Designing a minibinder against an Entamoeba PUL domain-containing protein

A largely helical site on this PUL domain-containing protein from Entamoeba posed a problem of mixed chemistry. Leucines and aromatic rings lay among charged and polar side chains, so a binder had to cover greasy surface without depriving polar groups of their hydrogen bonds.

The target sequence was: MNSVLLKTSNFVSGYGTRDAFFRTIQCAAKLVALLTSQDNVTKKKVLMRIVTLLGTSRKYFAIGNVLKEMNNFKITLDSSYENPEFFLKILKSGGMLGFFAMDNLNAITSLTNNTVIPYTSAIGNLSFLVAVLSSIGLEYIKEEQDEPLKRYIRYVKITTELIIALNGLGLVNLPEELSTLAGLVSAGLCCIESLQ

The starting minibinder, 83 residues long, was: LFDQLIESTDKQAQEGIDDDEQKFAMLIVAYFAVQHMLDGEEQIQAMSGGADPEKFEKLKKKAEERMEEYAEKIEELEEERAQ

Co-folded model of the target and the binder:
């Protein structure tokens, strides 16, 4: 009889989507913990331990994302796109680079000496908002004949990312339950997109 | 730092958990958390150009031993449940 461990490992190992799957599980565990009664302390404790374990492991895994975005930015700079498409693609790639750079810096300082570098979260969230707004702009000028389902998935994902960005900057104040749900939807849609 | 996170993961996964279903879930999560952290460490080693391969192999072996311990405990719980 195959173990649950072997079956789970086989499910996630064949795709570059393992981190999106872990984010989905992390968000789901956090949401269930938020909805669990305060009287059920043991259940909340276990669920929050899962959130912490996956969060730490994902921070370690994500160190390479800065390198990926540097390469994407270089590719965009070398492209021959016309304005405004070139401008929007530069902003999108630059925004993602800034987001991942601040995320990695924040993770390193959190793990090494517990020193808070001022404004890293704000700069990261602003960079992410720039990237999301640029993505919306690219969608608006794009003449695409994608299947309706693919377009719907992409629109819902972009909308949830915008909500997350606005909440991270304090421009919108969501209850933690709703911000976690938005994260779950975004992560789940990333998983669905990678399976297609 | 990697060593500290491995020990923290172990404490988070096992400390004070009495229920067999919760133990089972936590061990599965811990297994994949350690694997994911090792993947991150491999990226760091690649970025440094292999500056200290002996240290990296030592960390890798420690992480893989911890994963094997978790896998063994998971199998033990599966066998108990099948009875």

Every structure and every effect on binding here was computed rather than measured, and is at best a plausible estimate.

Trial 1 made the swap Gln43Arg in the binder's second helix, where glutamine had only grazed target Phe61 and Gly64. The variant scored above the start and became the running best. Arginine lay against target Phe61 and hydrogen-bonded to its backbone and to target Asn65. Its longer reach probably brought hydrogen-bond donors to acceptors that glutamine had missed.

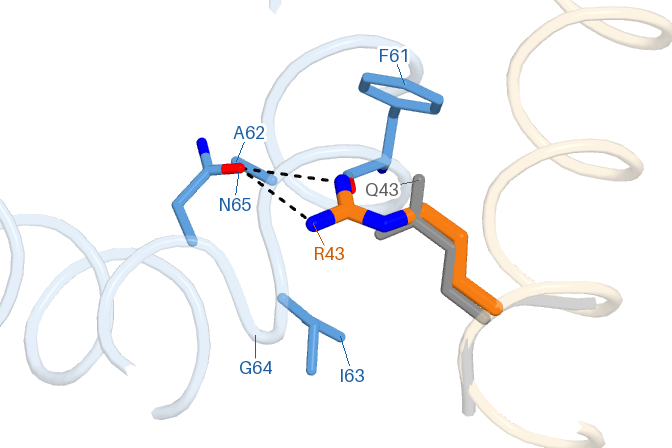
Gln43Arg is shown near target Phe61, Gly64 and Asn65, with the old side chain gray, the new one orange and target residues blue. Here and below, any dashes link polar atoms that lie close in one sampled model; the text goes by what most predictions agree on, which may be fewer bonds.

Trial 2 combined Ile17Trp/Phe32Ser. Ile17, in a binder loop, had brushed target Arg49, while Phe32 in the second helix had nestled among target Leu5, Thr8, Ser9 and Phe22. The pair scored below the running best. Tryptophan spread across target Lys45, Val46 and Arg49, but serine scarcely reached target Phe22. Losing the phenyl ring probably cost more than tryptophan returned, although neither swap was tested alone.

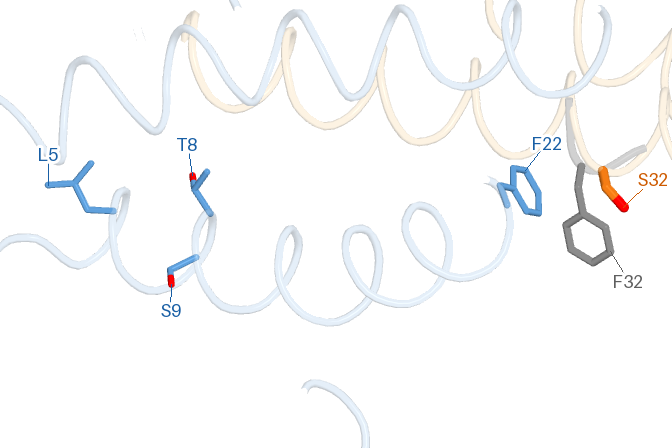
Phe32Ser is shown among target Leu5, Thr8, Ser9 and Phe22.

Trial 3 placed Leu5Glu in the binder's first helix, where leucine had rested on target Thr56, Tyr60 and Leu111. This design was expected to be a far weaker binder. Of those partners, glutamate kept only Thr56, and the hydrogen bond from binder Glu41 to target Tyr60 also disappeared. A carboxylate is costly to strip of water, which likely made it a poor match for this mostly nonpolar patch.

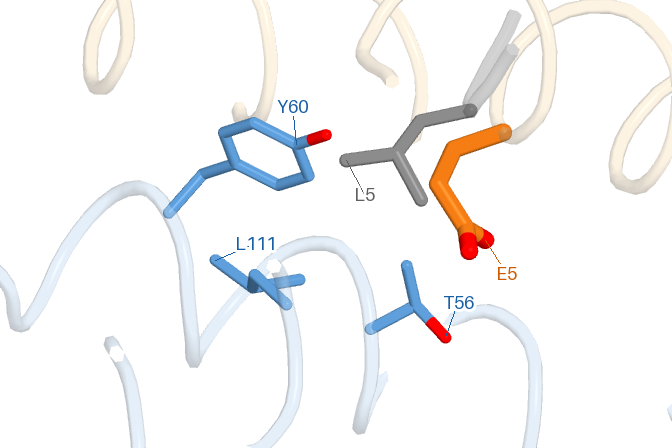
Leu5Glu is shown against target Thr56, Tyr60 and Leu111.

Trial 4 tested Glu75Gln in the third helix, at a residue that had touched target Asn2. It scored about level with the running best and was not kept. Glutamine made no lasting contact with the target, suggesting that neither the charge nor that peripheral contact mattered much.

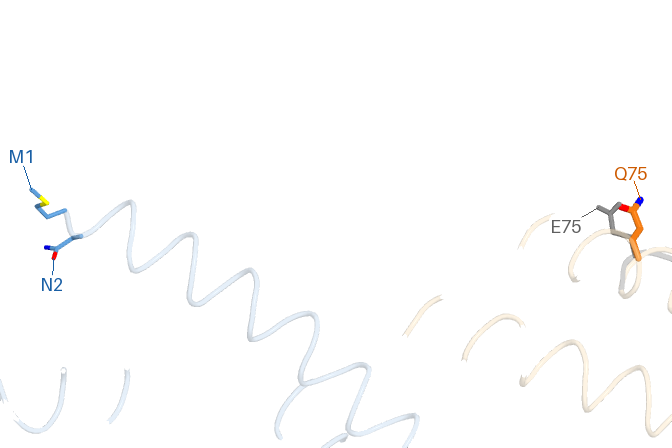
Glu75Gln is shown near target Met1 and Asn2.

Trial 5 introduced Met37Phe in the second helix, where methionine had lain against target Ser57 and Tyr60. The expected result was a weaker binder. Phenylalanine kept both partners and added target Thr56, so the contacts alone did not explain the decline. A rigid ring may have fitted less comfortably than a flexible chain.

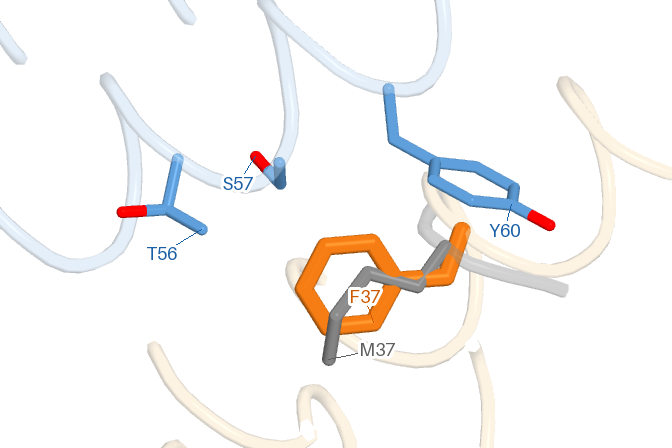
Met37Phe is shown beside target Thr56, Ser57 and Tyr60.

Trial 6 joined Gly40Val/Glu41Met/Glu78Ser. In the binder's second helix, Gly40 had skimmed target Tyr60 and Phe61, and Glu41 had hydrogen-bonded to that tyrosine. Glu78, in the third helix, had lightly touched target Asn2, Ser3 and Val4. The design scored far below the running best. It could not be placed reliably on the target, leaving no new contacts to interpret. Crowding by valine or loss of the glutamate's hydrogen bond was plausible, but no single swap could be blamed.

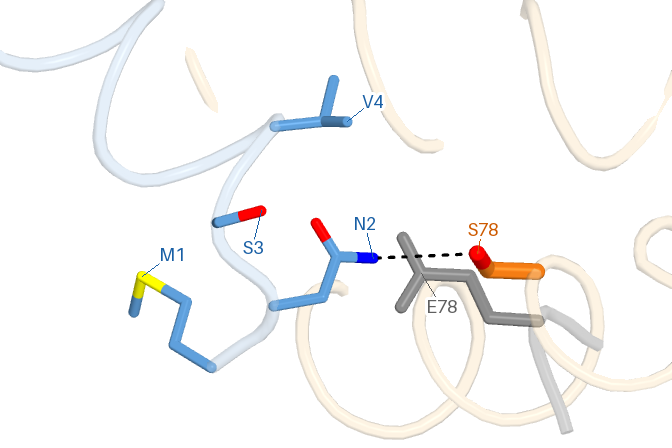
Glu78Ser is shown with target Met1, Asn2, Ser3 and Val4.

Trial 7 reversed a charge with Arg43Glu, at the arginine that had engaged target Phe61 and Asn65. A much weaker binder was predicted. Glutamate made only glancing contact with target Tyr15, and both hydrogen bonds were gone. A carboxylate cannot donate to a backbone carbonyl, so this result supported the idea that the position needed a donor.

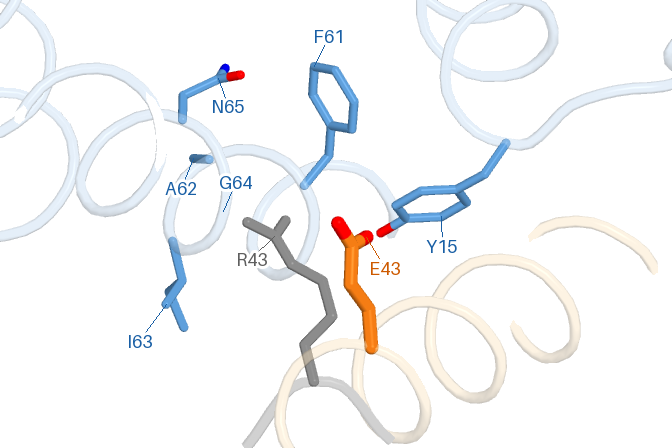
Arg43Glu is shown with target Tyr15 and the stretch from Phe61 to Asn65.

Trial 8 brought together Gln12Met/Gln22Asp/Ala46Glu. Gln12, in the first helix, had touched target Leu53 and shared a backbone hydrogen bond with target Arg49. In the second helix, Gln22 had leaned on target Val46, and Ala46 had lacked a steady partner. This combination scored above the running best, and all three swaps were carried forward with Arg43. Met12 preserved the old contacts and also lay along target Arg49, Asp22 stayed on target Val46, and Glu46 just reached target Tyr15. Methionine may have covered the arginine's hydrocarbon stem better, and the added acids may have suited a site rich in basic residues, but their contributions were not separated.

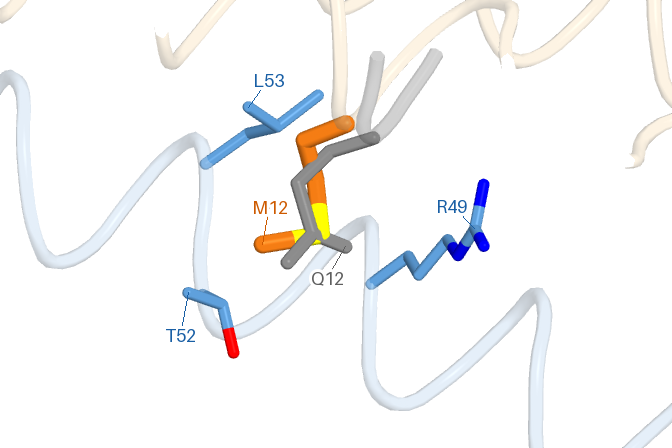
Gln12Met is shown beside target Arg49, Thr52 and Leu53.

Trial 9 applied Phe2Leu/Glu41Phe/Glu75Phe. Binder Phe2, in the first helix, and Glu41 had both contacted target Tyr60, the latter with a hydrogen bond, while Glu75 had touched target Met1. The variant scored far below the running best. Leu2 and Phe41 still met the tyrosine, but without that bond, and Phe75 found no stable partner. Binder Tyr31 and Phe32 also came away from target Leu5. The missing bond and looser packing could both have contributed.

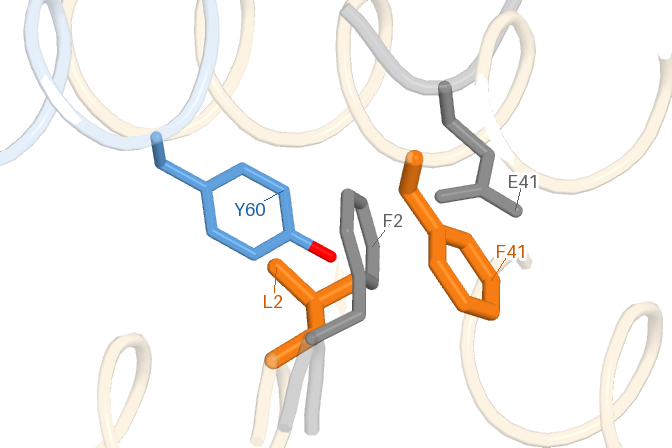
Glu41Phe and Phe2Leu are shown around target Tyr60.

Trial 10 examined Arg43His, replacing the side chain that had bonded to target Asn65 and the backbone of target Phe61. The design was expected to be a weaker binder. Histidine settled against target Tyr15 and Gly64 but formed neither bond. It can donate hydrogen bonds, yet like the original glutamine it was probably too short to do so here.

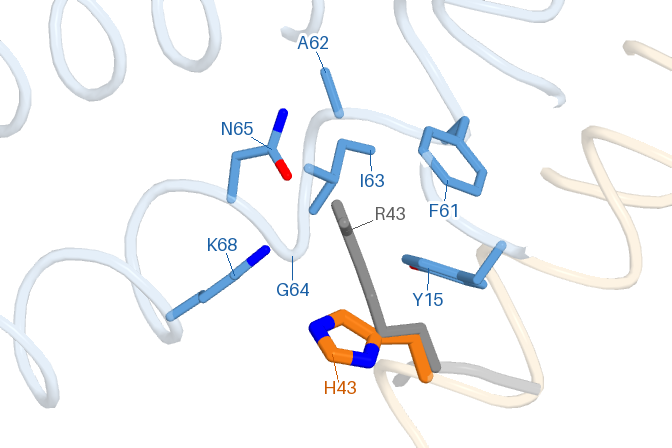
Arg43His is shown among target Tyr15, Phe61, Gly64, Asn65 and Lys68.

Trial 11 made three swaps in the second helix, Asp22Glu/Ala33Leu/Arg43His. Asp22 had rested on target Val46, Ala33 had grazed target Leu53 and Ser57, and Arg43 had held target Phe61 and Asn65. Together they scored far below the running best, and the prediction gave no trustworthy arrangement of the complex. Histidine alone had done less harm, so the other swaps probably added to it, perhaps because leucine overfilled the space around alanine.

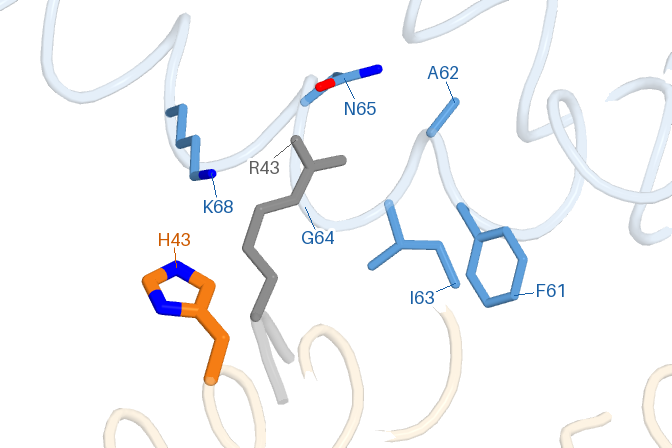
Arg43His is shown with target Phe61 through Asn65 and Lys68.

Trial 12 paired Glu41Pro/Glu78Asp. Glu41 had hydrogen-bonded to target Tyr60, and Glu78 to the backbone of target Met1. The prediction was for a far weaker binder. Proline still touched the tyrosine and aspartate faintly met target Asn2, but both bonds were lost. Proline also lacks a backbone NH and may have disturbed the second helix.

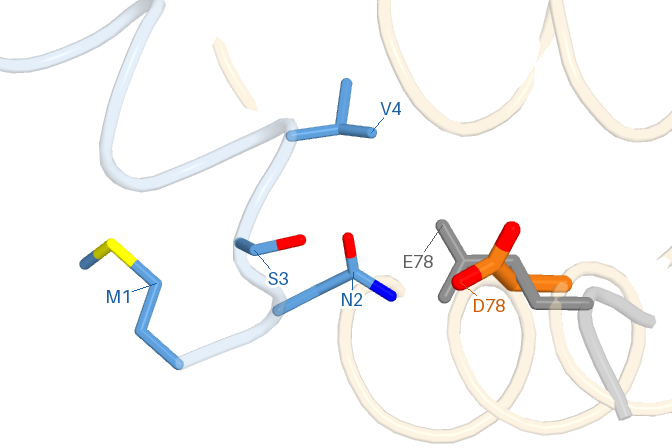
Glu78Asp is shown near target Met1 through Val4.

Trial 13 tested Tyr31Phe/Phe32Leu/Glu78Ile. Both binder rings had pressed on target Leu5, with Phe32 also reaching target Thr8 and Phe22, and Glu78 had bonded to target Met1. This set scored far below the running best. Phe31 and Ile78 made no persistent target contact, and Leu32 retained only target Phe22. As with serine earlier, a smaller residue at position 32 seemed to leave the patch underfilled, though the accompanying swaps again clouded the cause.

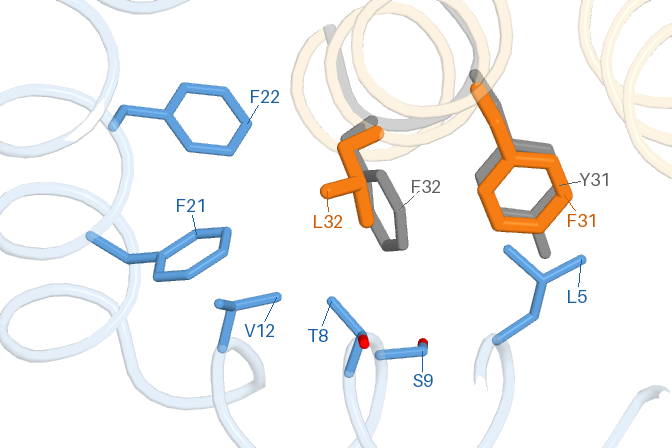
Phe32Leu and Tyr31Phe are shown with target Leu5, Thr8, Ser9, Val12, Phe21 and Phe22.

Trial 14 combined Met12Lys/His36Gln. Met12 had covered target Arg49 and Leu53. His36, in the second helix, had hydrogen-bonded to target Asp19 amid target Phe22, Ser57, Arg58 and Phe61. A weaker binder was expected from the pair. Lysine kept the backbone bond to target Arg49 but shifted its packing to target Thr52 and Leu53, while glutamine bonded to both target Asp19 and Ser57. The contacts offered no clear explanation, although a positive charge near the target arginine or the loss of histidine's flat ring might have been responsible.

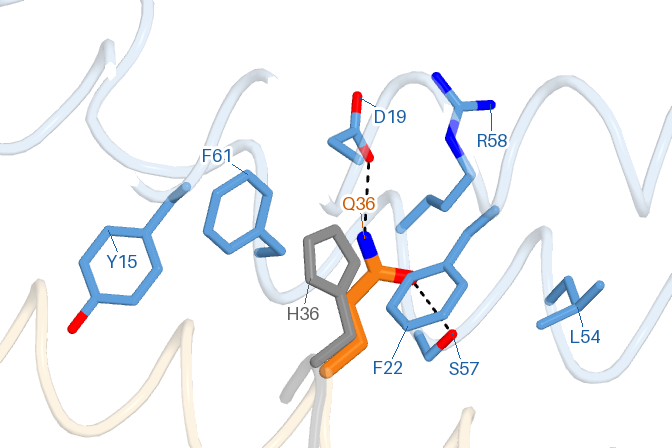
His36Gln is shown among target Asp19, Phe22, Ser57, Arg58 and Phe61.

Trial 15 introduced Thr9Ile/Met26Leu. Thr9, in the first helix, had touched target Leu53, and Met26, in the second, had spanned target Val46, Arg49, Ile50 and Leu53. The pair scored above the running best and was kept. Isoleucine stayed on target Leu53, while leucine retained only target Val46 and Arg49, so wider contact did not explain the gain. A more hydrophobic partner for Leu53, or leucine's lower flexibility, may have helped.

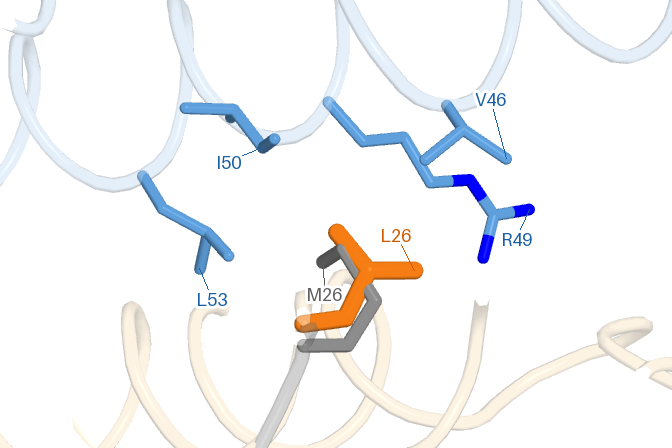
Met26Leu is shown against target Val46, Arg49, Ile50 and Leu53.

The overall best design carried Thr9Ile/Gln12Met/Gln22Asp/Met26Leu/Gln43Arg/Ala46Glu. It scored far above the start, and its interface was predicted with confidence.

Its sequence was: LFDQLIESIDKMAQEGIDDDEDKFALLIVAYFAVQHMLDGEERIQEMSGGADPEKFEKLKKKAEERMEEYAEKIEELEEERAQ

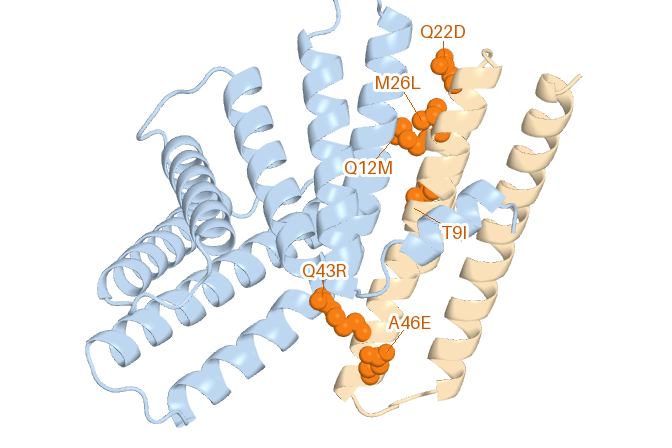
The whole final complex is shown with the target pale blue, the binder pale orange and the side chains that differ from the start as orange spheres.

The predictions favored a hydrophobic binder face with well-placed hydrogen bonds. Single swaps gave the clearest guidance: a long donor, arginine, at binder position 43 for target Phe61 and Asn65, nonpolar leucine at 5 for target Tyr60 and Leu111, and flexible methionine at 37. Combined swaps suggested, less firmly, keeping binder Tyr31, Phe32, His36, Glu41 and Glu78, with aliphatic side chains at 9, 12 and 26 along the target helix bearing Arg49 and Leu53. The predictions disfavored an acid at binder position 5, a shorter or acidic residue at 43 and a phenyl ring at 37, and more tentatively a smaller residue at 32, added bulk at 33 or 40, and anything at 41 that gave up the hydrogen bond to target Tyr60.